# Reshaping an antibody against a Dabb family protein

A glutamate on one of the target's helices sat in the middle of our site, with antibody arginines reaching toward it and a tyrosine one turn away. The target was a Dabb family protein from Actinomycetota, possibly just one domain of it, and the binder was an antibody Fv. Every structure here was predicted, and every effect came from comparing modelled interfaces, with nothing measured.

The target: MIRHTVAWKFREGVDAQTEYSVLEELSRFPEEFPAMRGWTIGPNLSDRDDTYTHAFTVDFDTEDELQAYLRSEQHEMYVATRWREVVAARAIVTLEILG

The starting antibody: VH: QVQLVQSGAEVKKPGSSVKVSCKASGGSLNKYALGWVRQAPGQGLEWVGSVLPLFGLANYARKFQGRVTITADKSSNIAYMELTSLRFEDTAVYYCARRRKLSPSSRGFRGRGGFDVWGQGTTVTVSS VL: QSALTQPPSASGSPGQSVTISCTGTYNDDDDFDFVSWYQQHAGKVPKLMIFEDSNRPSGVPDRFSGSKSGNTASLTVSGLQAEDEADYYCSSVDSKTHRDVFGGGTKLTVL

Predicted starting complex, target first:
């Protein structure tokens, strides 16, 4: 099982209406990608590190399923037309879960 | 089935505030947008605003910006709409409504679904 | 400010078809997103009849159909029945401001 985690911070100047729209859009990802397991999204509640304000985490049964998501037209279009315009900083962590 | 049950009717004086509650049963609101839509007597539907309960983030109609606050309590599965500085023209039925998720075959992730589950409405009457 | 314009009334006889239009007006050149349609009988809560321009929720008869071309969405009620007499509202989201908008509503009378 593969766990894929993305943390991010919105650009300065992204207004509340745009942030609302992006968060609503991201919340639909598990419906578009049936291979996704355990989708979790939320604000960063840590008071120790505020580099990133939001994160999602999701599991896939296999790395091939993760790569199918990453290379999908839907994912590539979202990254190119929305994500890159609104995100100032991000971190991506992908790890294998033994089980 | 998810059901939305709203607080009871309110009679308020001009200049005061009202806070209407909307409780979901039969499912969590956390994965959905929840909207507030009002209808003045003999008038049409008017969107007031919406909230994403998971994020505590609200979006308001321009007309209500500065007078309305929409919130959600994730643990109790209750959303609230508070309208301040009430006027006679704020007399209306106030509905809460859950936004359905988009179909998987929709145009990527952009766009929003309609409101598929509605509360029974809360009548707010503003009179002296 | 963005608006959705509907005719204030429409009418038809039982068994006929009636089409209600919903036309978007934008301050900028942006389009509205998906259009939804609601039915509201007097004294009742609104009911979602069409979502994502043309999809019907479970339990809505297939004589209700939706379409969209350019800035105009249409709700067609075929095989008109007495219980179809109601107010009908379109709604969408302004793609630039991310705000919901309802049309002014259409009172459908069954003659």
């Amino acid at each position: 099982m593969i766990r894929h985690t993305v943390a991010w911070k919105f650009r300065e100047g992204v207004d509340a209406q745009t942030e609302y729209s992006v968060l609503e859009e991201l919340s639909r990802f598990p419906e578009e990608f049936p291979a996704m397991r355990g989708w979790t999204i939320g604000p960063n509640l840590s008071d120790r590190d505020d580099t990133y304000t939001h994160a999602f985490t999701v599991d896939f049964d296999t790395e091939d399923e993760l790569q199918a998501y990453l290379r999908s037209e839907q994912h590539e279009m979202y990254v190119a037309t929305r994500w890159r315009e609104v995100v100032a900083a991000r971190a991506i962590v992908t790890l294998e879960i033994l089980g | 089935q998810v059901q939305l049950v709203q607080s009871g009717a309110e009679v308020k004086k001009p200049g005061s505030s009202v806070k209407v509650s909307c409780k979901a049963s039969g499912g969590s609101l956390n994965k959905y947008a929840l909207g507030w839509v009002r209808q003045a007597p003999g008038q049409g539907l008017e969107w007031v605003g919406s909230v994403l309960p998971l994020f505590g983030l609200a979006n308001y109609a321009r007309k209500f910006q500065g007078r309305v606050t929409i919130t959600a309590d994730k643990s109790s599965n209750i959303a609230y709409m508070e309208l301040t500085s009430l006027r006679f023209e704020d007399t209306a039925v106030y509905y809460c409504a859950r936004r359905r998720k988009l179909s998987p075959s929709s145009r990527g992730f952009r766009g929003r679904g309609g409101f598929d589950v509605w509360g029974q409405g809360t009548t707010v009457t503003v009179s002296s | 400010q963005s608006a959705l314009t509907q005719p204030p009334s429409a009418s038809g006889s039982p068994g006929q078809s009636v089409t209600i239009s919903c036309t978007g007006t934008y301050n900028d050149d942006d389009d509205f997103d998906f259009v939804s349609w609601y039915q509201q009988h007097a004294g009742k809560v609104p009911k979602l009849m069409i979502f994502e321009d043309s999809n019907r929720p479970s339990g809505v008869p297939d004589r209700f159909s939706g379409s969209k071309s350019g800035n105009t969405a249409s709700l067609t009620v075929s095989g008109l029945q007495a219980e179809d007499e109601a107010d009908y509202y379109c709604s969408s989201v302004d793609s630039k401001t991310h705000r919901d908008v309802f049309g002014g509503g259409t009172k459908l009378t069954v003659l």

That glutamate was E24, and the tyrosine was Y20. Antibody residues carry VH or VL and are numbered sequentially along each chain; residues without a prefix belong to the target. Each trial was compared with the template, the leading design at that moment.

## Trial 1

We began with VH L52T + VH G108S. The leucine, in CDR-H2, rested against Y20 and E24, while the glycine, in CDR-H3, grazed E32. Predicted affinity decreased sharply. No reliable binding position emerged, perhaps because threonine covered less of the helix or serine restricted the loop.

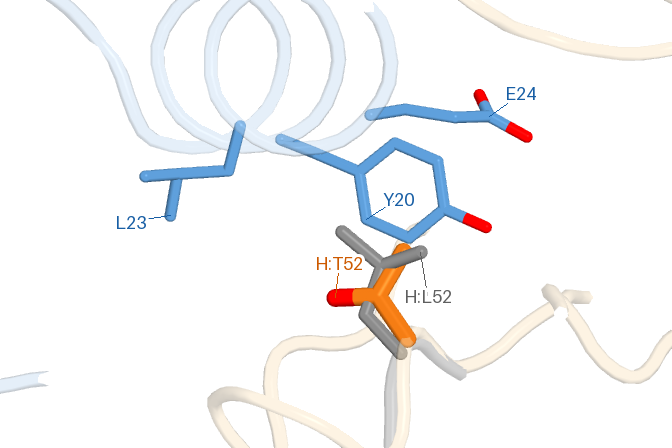
VH L52T, overlaid on the template's pose near Y20, L23 and E24, with the old side chain gray, the new one orange and target residues blue. These views use one predicted model apiece and draw its polar contacts as dashes; the text counts only contacts that most of the models share.

## Trial 2

In VH A33P + VH L54V, the CDR-H1 alanine had only brushed Y20 and E24, and the CDR-H2 leucine had leaned on I41 in a strand. Computed binding went up, and this became the template. Proline settled against E24, although valine made only faint contact with the strand. VH L52 gained L23, and VH F109 and VH R110 gained E25, the latter through a salt bridge, suggesting a better overall fit.

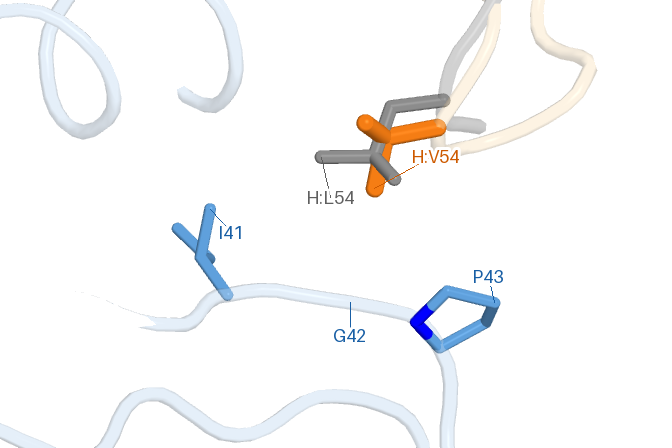
VH L54V beside I41, G42 and P43.

## Trial 3

Next came VH P33R + VH N59V, replacing the proline at E24 and a CDR-H2 asparagine lying against Q17 and Y20. The pair ranked far lower. Yet arginine formed a salt bridge with E24, and valine kept the asparagine's neighbours. The contacts did not explain the loss, and an added charge pair was evidently no guarantee.

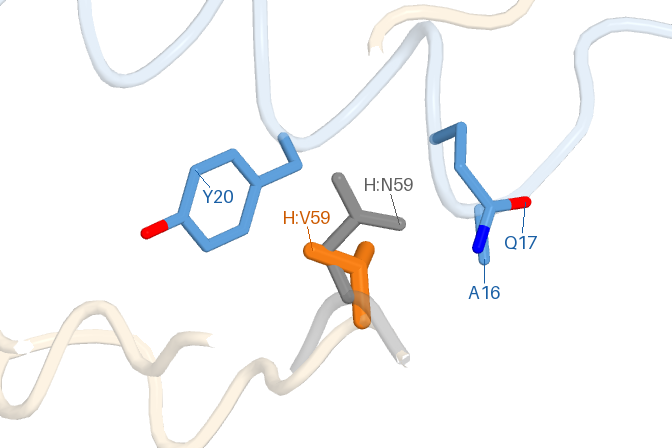
VH N59V with A16, Q17 and Y20.

## Trial 4

VH N59R + VH F109R changed that asparagine again, along with a CDR-H3 phenylalanine nestled among E25, F29, E32, F33, Q74 and Y78. The calculation strongly disfavored it. The antibody could no longer be placed with confidence. A charge probably suited this aromatic pocket poorly, though either arginine could have been responsible.

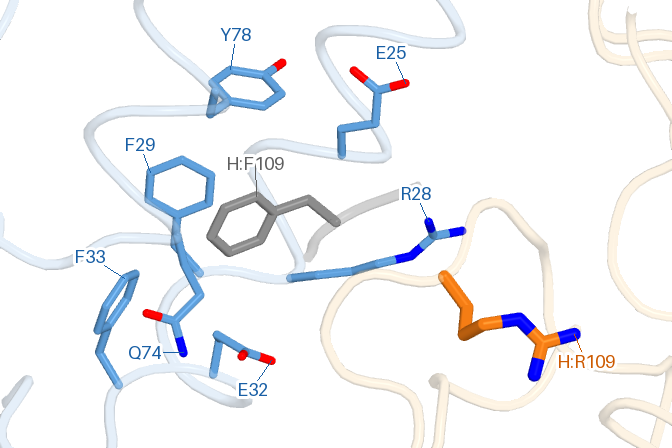
VH F109R, overlaid on the template's pose, with R28, F29, F33 and Y78 among its neighbours.

## Trial 5

VH N59Y + VH L102Y put tyrosines in place of the asparagine by Q17 and Y20 and the CDR-H3 leucine against R28. Computed binding fell a long way. Both rings kept the old partners, while VL R99 lost touch with Q17. The extra bulk may have crowded the interface without reaching anything new.

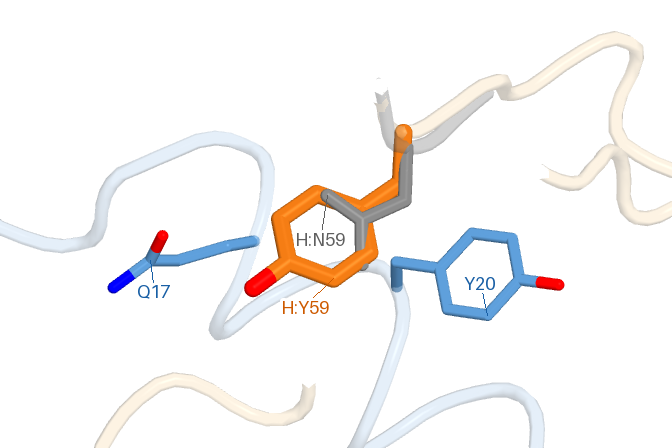
VH N59Y next to Q17 and Y20.

## Trial 6

With VH L52F + VH A58F, we stayed in CDR-H2, where the leucine covered Y20, L23 and E24 and the alanine skimmed Y20. This was expected to hurt badly. The model found no convincing arrangement, possibly because the space beside the helix could not take the added rings.

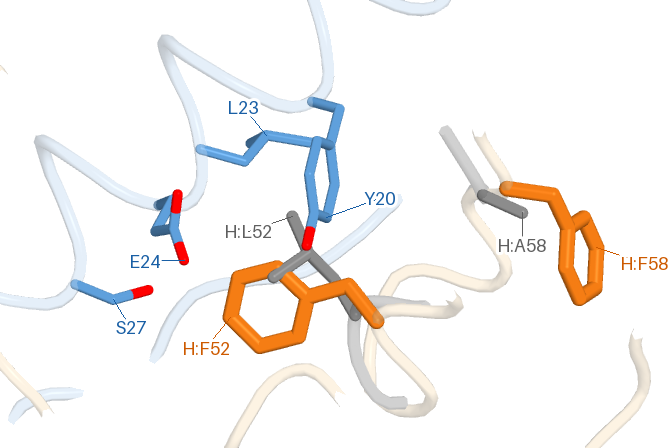
VH L52F + VH A58F near Y20, L23, E24 and S27.

## Trial 7

VL D100E lengthened a CDR-L3 side chain that had no lasting contact with the target. Predicted affinity increased, so the change was carried forward. Glutamate also stayed clear of the target, but VH L102 gained a backbone hydrogen bond to E31 as VH K101 lost its salt bridge there. The benefit was presumably indirect.

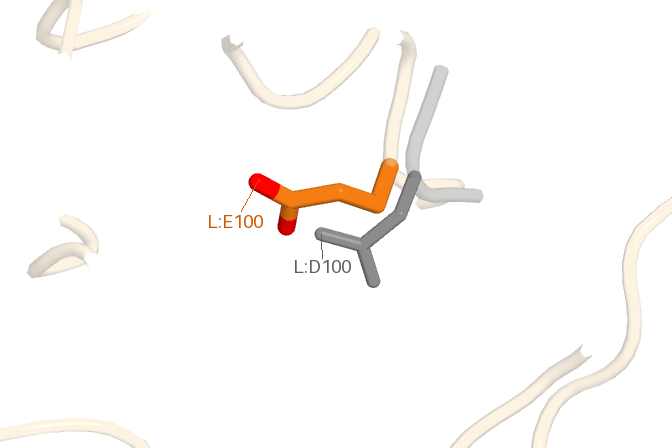
VL D100E, with no target residue near enough to draw.

## Trial 8

VH N59H + VH R110W altered the asparagine at Q17 and Y20 and a CDR-H3 arginine that paired with E25 but sat near the positive R82. It ranked much lower. Histidine kept the same neighbours, tryptophan lay against E25 and Y78, and VH L52 slipped off E24. Losing the salt bridge may have outweighed any relief from repulsion.

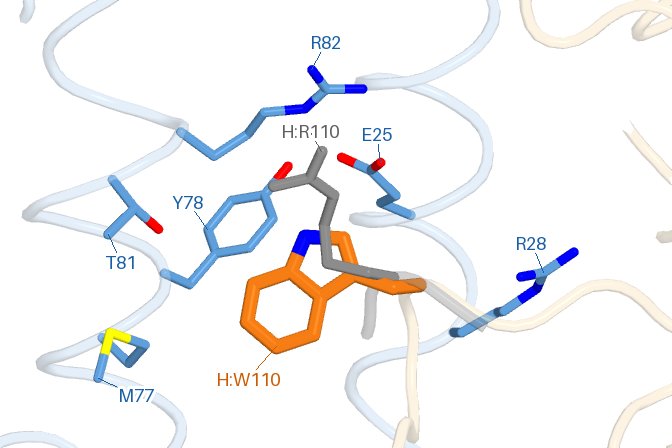
VH R110W with E25, Y78, R82 and nearby target residues.

## Trial 9

VH F55N + VH F109S replaced the CDR-H2 ring contacting L23, I41, G42, P43 and H54, and the CDR-H3 ring beside F29, F33 and Y78. Computed binding went down steeply. No dependable complex was predicted, plausibly because small polar groups left both hydrophobic patches unfilled.

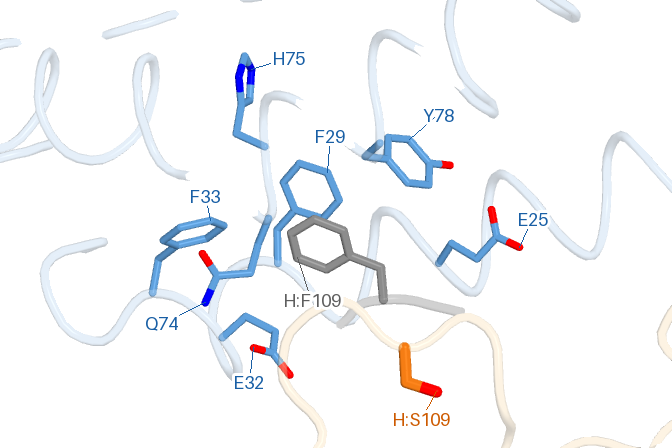
VH F109S, overlaid on the template's pose, near F29, F33 and Y78.

## Trial 10

VH G108E + VL R99N changed the glycine grazing E32 and a CDR-L3 arginine resting on Q17. The calculation disfavored this pair. Both VL N99 and VH N59 hydrogen-bonded to Q17, but the glutamate only brushed R28, and VH L102 lost its bond to E31. An acid may have been unwelcome so near E31 and E32.

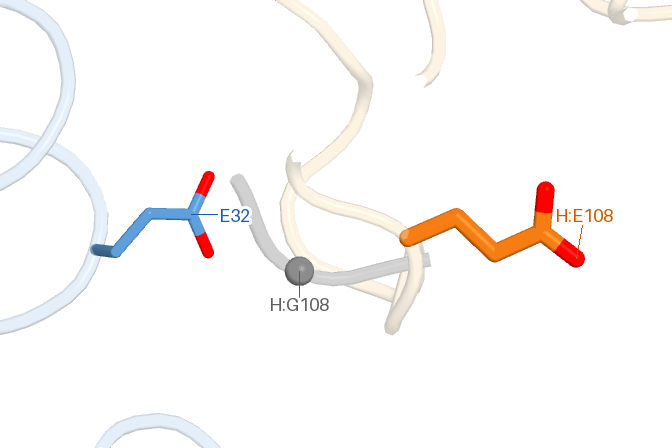
VH G108E beside E32.

## Trial 11

In VH S50L + VH R99T, the CDR-H2 serine had lightly touched Y20, and the CDR-H3 arginine had formed a salt bridge with E24. Predicted affinity dropped greatly. The antibody's placement became uncertain. Threonine could not replace the charge pairing, and leucine may have crowded Y20.

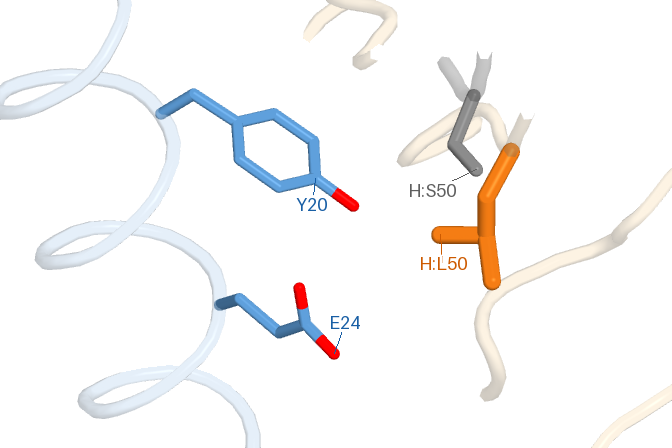
VH S50L near Y20 and E24.

## Trial 12

VH K101R + VL D29N involved a CDR-H3 lysine touching E31 without a salt bridge, and a CDR-L1 aspartate with no regular target partner. The pair was expected to help and became the template. Arginine restored the bridge to E31, while asparagine stayed off the target and VH F55 lost P43. Arginine's reach and broad charged tip offered the likeliest explanation, though it was not tested alone.

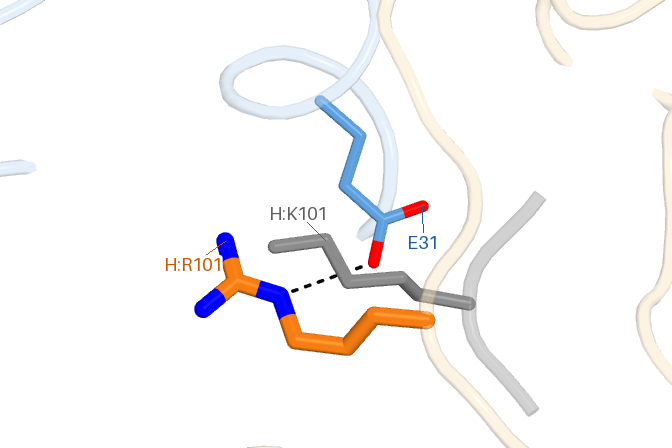
VH K101R facing E31.

## Trial 13

VH G56D + VH P104S changed a CDR-H2 glycine without stable target contact and a CDR-H3 proline that skimmed E31, E32 and P34. This ranked higher, and both were kept. Aspartate found no lasting partner, serine only grazed R28, E31 and E32, and VH L102 and VH F109 lost backbone hydrogen bonds. VH R112 no longer sat near the like-charged R28, so a relaxed loop may have eased repulsion.

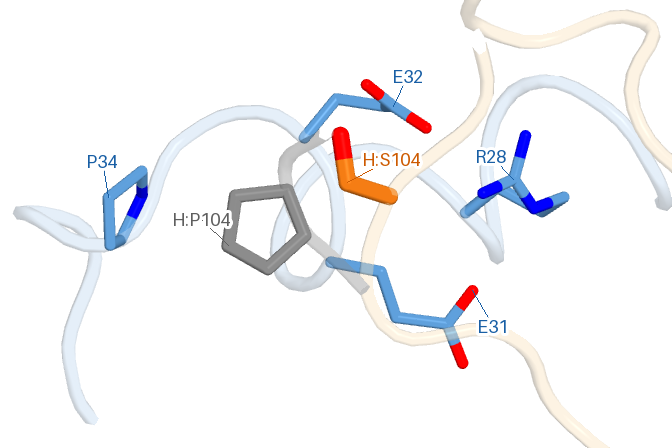
VH P104S with R28, E31, E32 and P34.

## Trial 14

VH S50G + VH F55W trimmed the serine near Y20 and enlarged the ring between L23 and the strand residues. It was heavily disfavored by the calculation. Tryptophan kept the same partners and glycine still brushed Y20. Backbone hydrogen bonds appeared at Y20 and R28, while one between VH S105 and E32 disappeared. These contacts gave no clear reason for so large a loss.

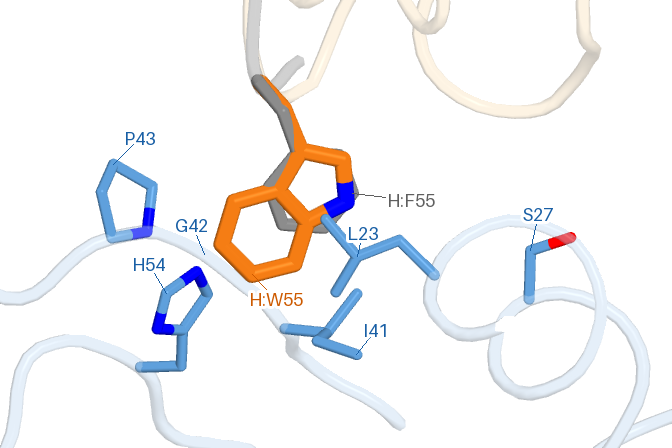
VH F55W among L23, S27, I41, G42, P43 and H54.

## Trial 15

VH S104T + VH F109W changed the serine skimming R28, E31 and E32 and the phenylalanine in the aromatic pocket. Computed binding went down. Threonine drifted from the target, and tryptophan kept E25 and Y78 and reached R82, but left F29, E32, F33 and Q74. VH R110 also lost its bridge to E25. The larger ring probably did not fit the pocket.

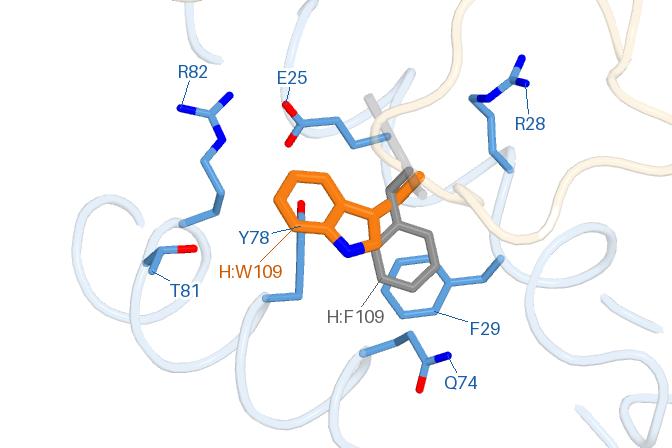
VH F109W near E25, F29, Y78 and R82.

## Trial 16

VH L57R replaced a CDR-H2 leucine lying along E19 and Y20. Predicted affinity decreased markedly. Arginine formed a salt bridge with E19 but gave up the packing against Y20, and the antibody shifted. Since this change came alone, it suggested that nonpolar cover mattered more here than charge pairing.

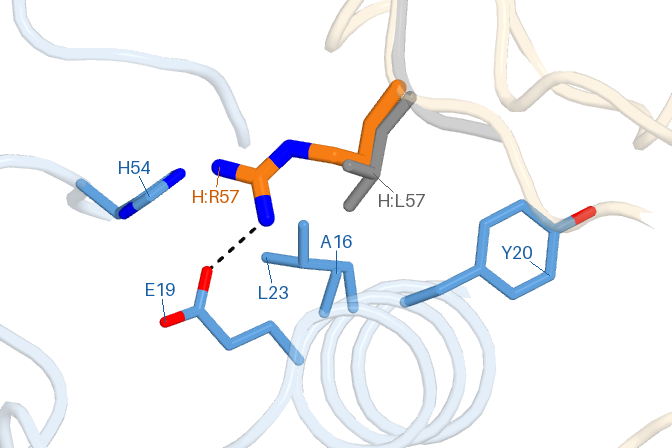
VH L57R with A16, E19, Y20, L23 and H54.

## Trial 17

VH V54L + VH R101K restored two starting residues, replacing the valine that grazed I41, G42 and P43 and the arginine paired with E31. The combination ranked lower. Leucine regained I41, but lysine touched E31 without a salt bridge, and VH R110 lost its bridge to E25. Weaker charge pairing was a plausible cause.

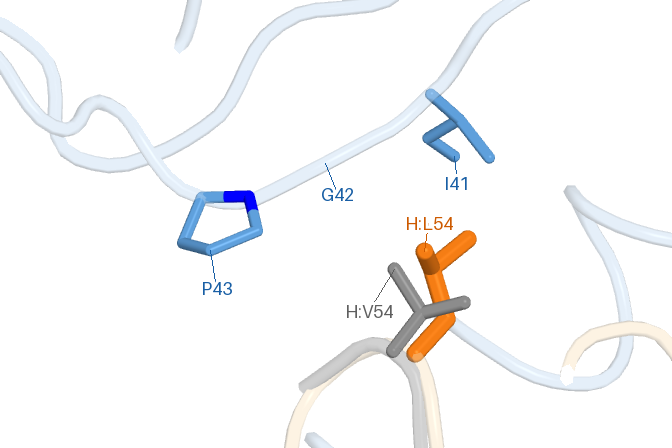
VH V54L beside I41, G42 and P43.

## Trial 18

VH F55Y + VH R101K added a hydroxyl to the ring between L23 and the strands, and again replaced the arginine paired with E31. This was expected to hurt severely. Tyrosine hydrogen-bonded to S27 but lost the hydrophobic contacts, and lysine hardly reached E31. The drop exceeded that in trial 17, which shared the lysine, hinting that the hydroxyl displaced the ring.

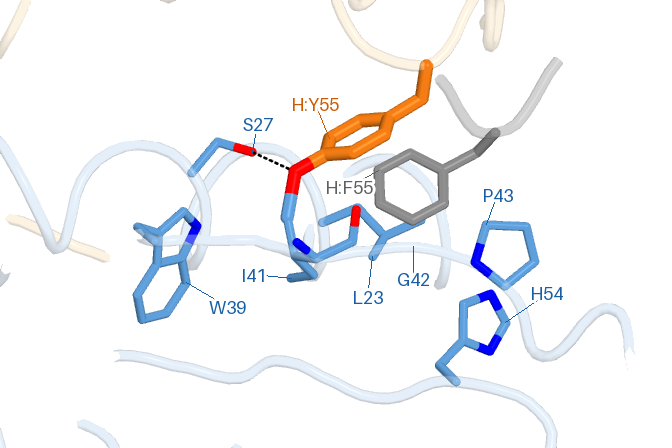
VH F55Y near L23, S27, I41 and H54.

## What the predictions favored

The best design came from trial 13: VH: QVQLVQSGAEVKKPGSSVKVSCKASGGSLNKYPLGWVRQAPGQGLEWVGSVLPVFDLANYARKFQGRVTITADKSSNIAYMELTSLRFEDTAVYYCARRRRLSSSSRGFRGRGGFDVWGQGTTVTVSS VL: QSALTQPPSASGSPGQSVTISCTGTYNDNDDFDFVSWYQQHAGKVPKLMIFEDSNRPSGVPDRFSGSKSGNTASLTVSGLQAEDEADYYCSSVDSKTHREVFGGGTKLTVL

It carried VH A33P + VH L54V + VH G56D + VH K101R + VH P104S + VL D29N + VL D100E. It ranked far above the start, with a confidently modelled interface.

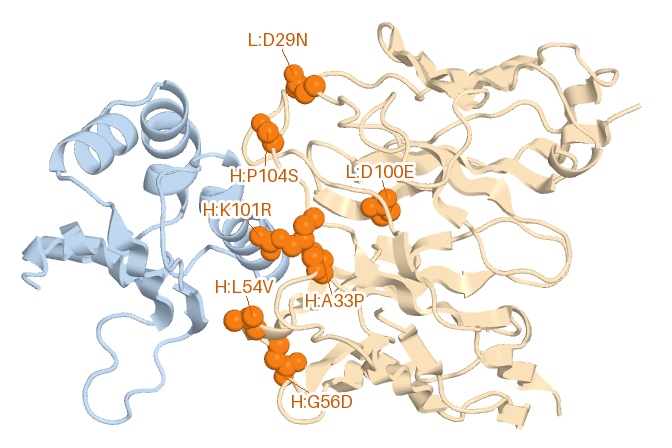
The final complex, with the target pale blue, the binder pale orange and side chains differing from the start as orange spheres.

The predictions favored phenylalanine at two hydrophobic patches: VH F55 between L23 and the strands, and VH F109 among F29, F33 and Y78. Between them, VH L52 and VH L57 covered the helix around Y20, VH P33 met E24, and VH L102 lay against R28. The target's glutamates suited arginines, with VH R99 and VH R112 at E24, VH R110 at E25 and VH R101 at E31. Every design that replaced VH N59, beside Q17 and Y20, ranked far lower.

Most changes came in pairs, so these preferences remained inferences. The calculation favored modest adjustments around that core. It disfavored designs that enlarged the phenylalanines or made them polar, added bulk beside Y20, removed arginines paired with glutamates, or traded hydrophobic packing for a new salt bridge.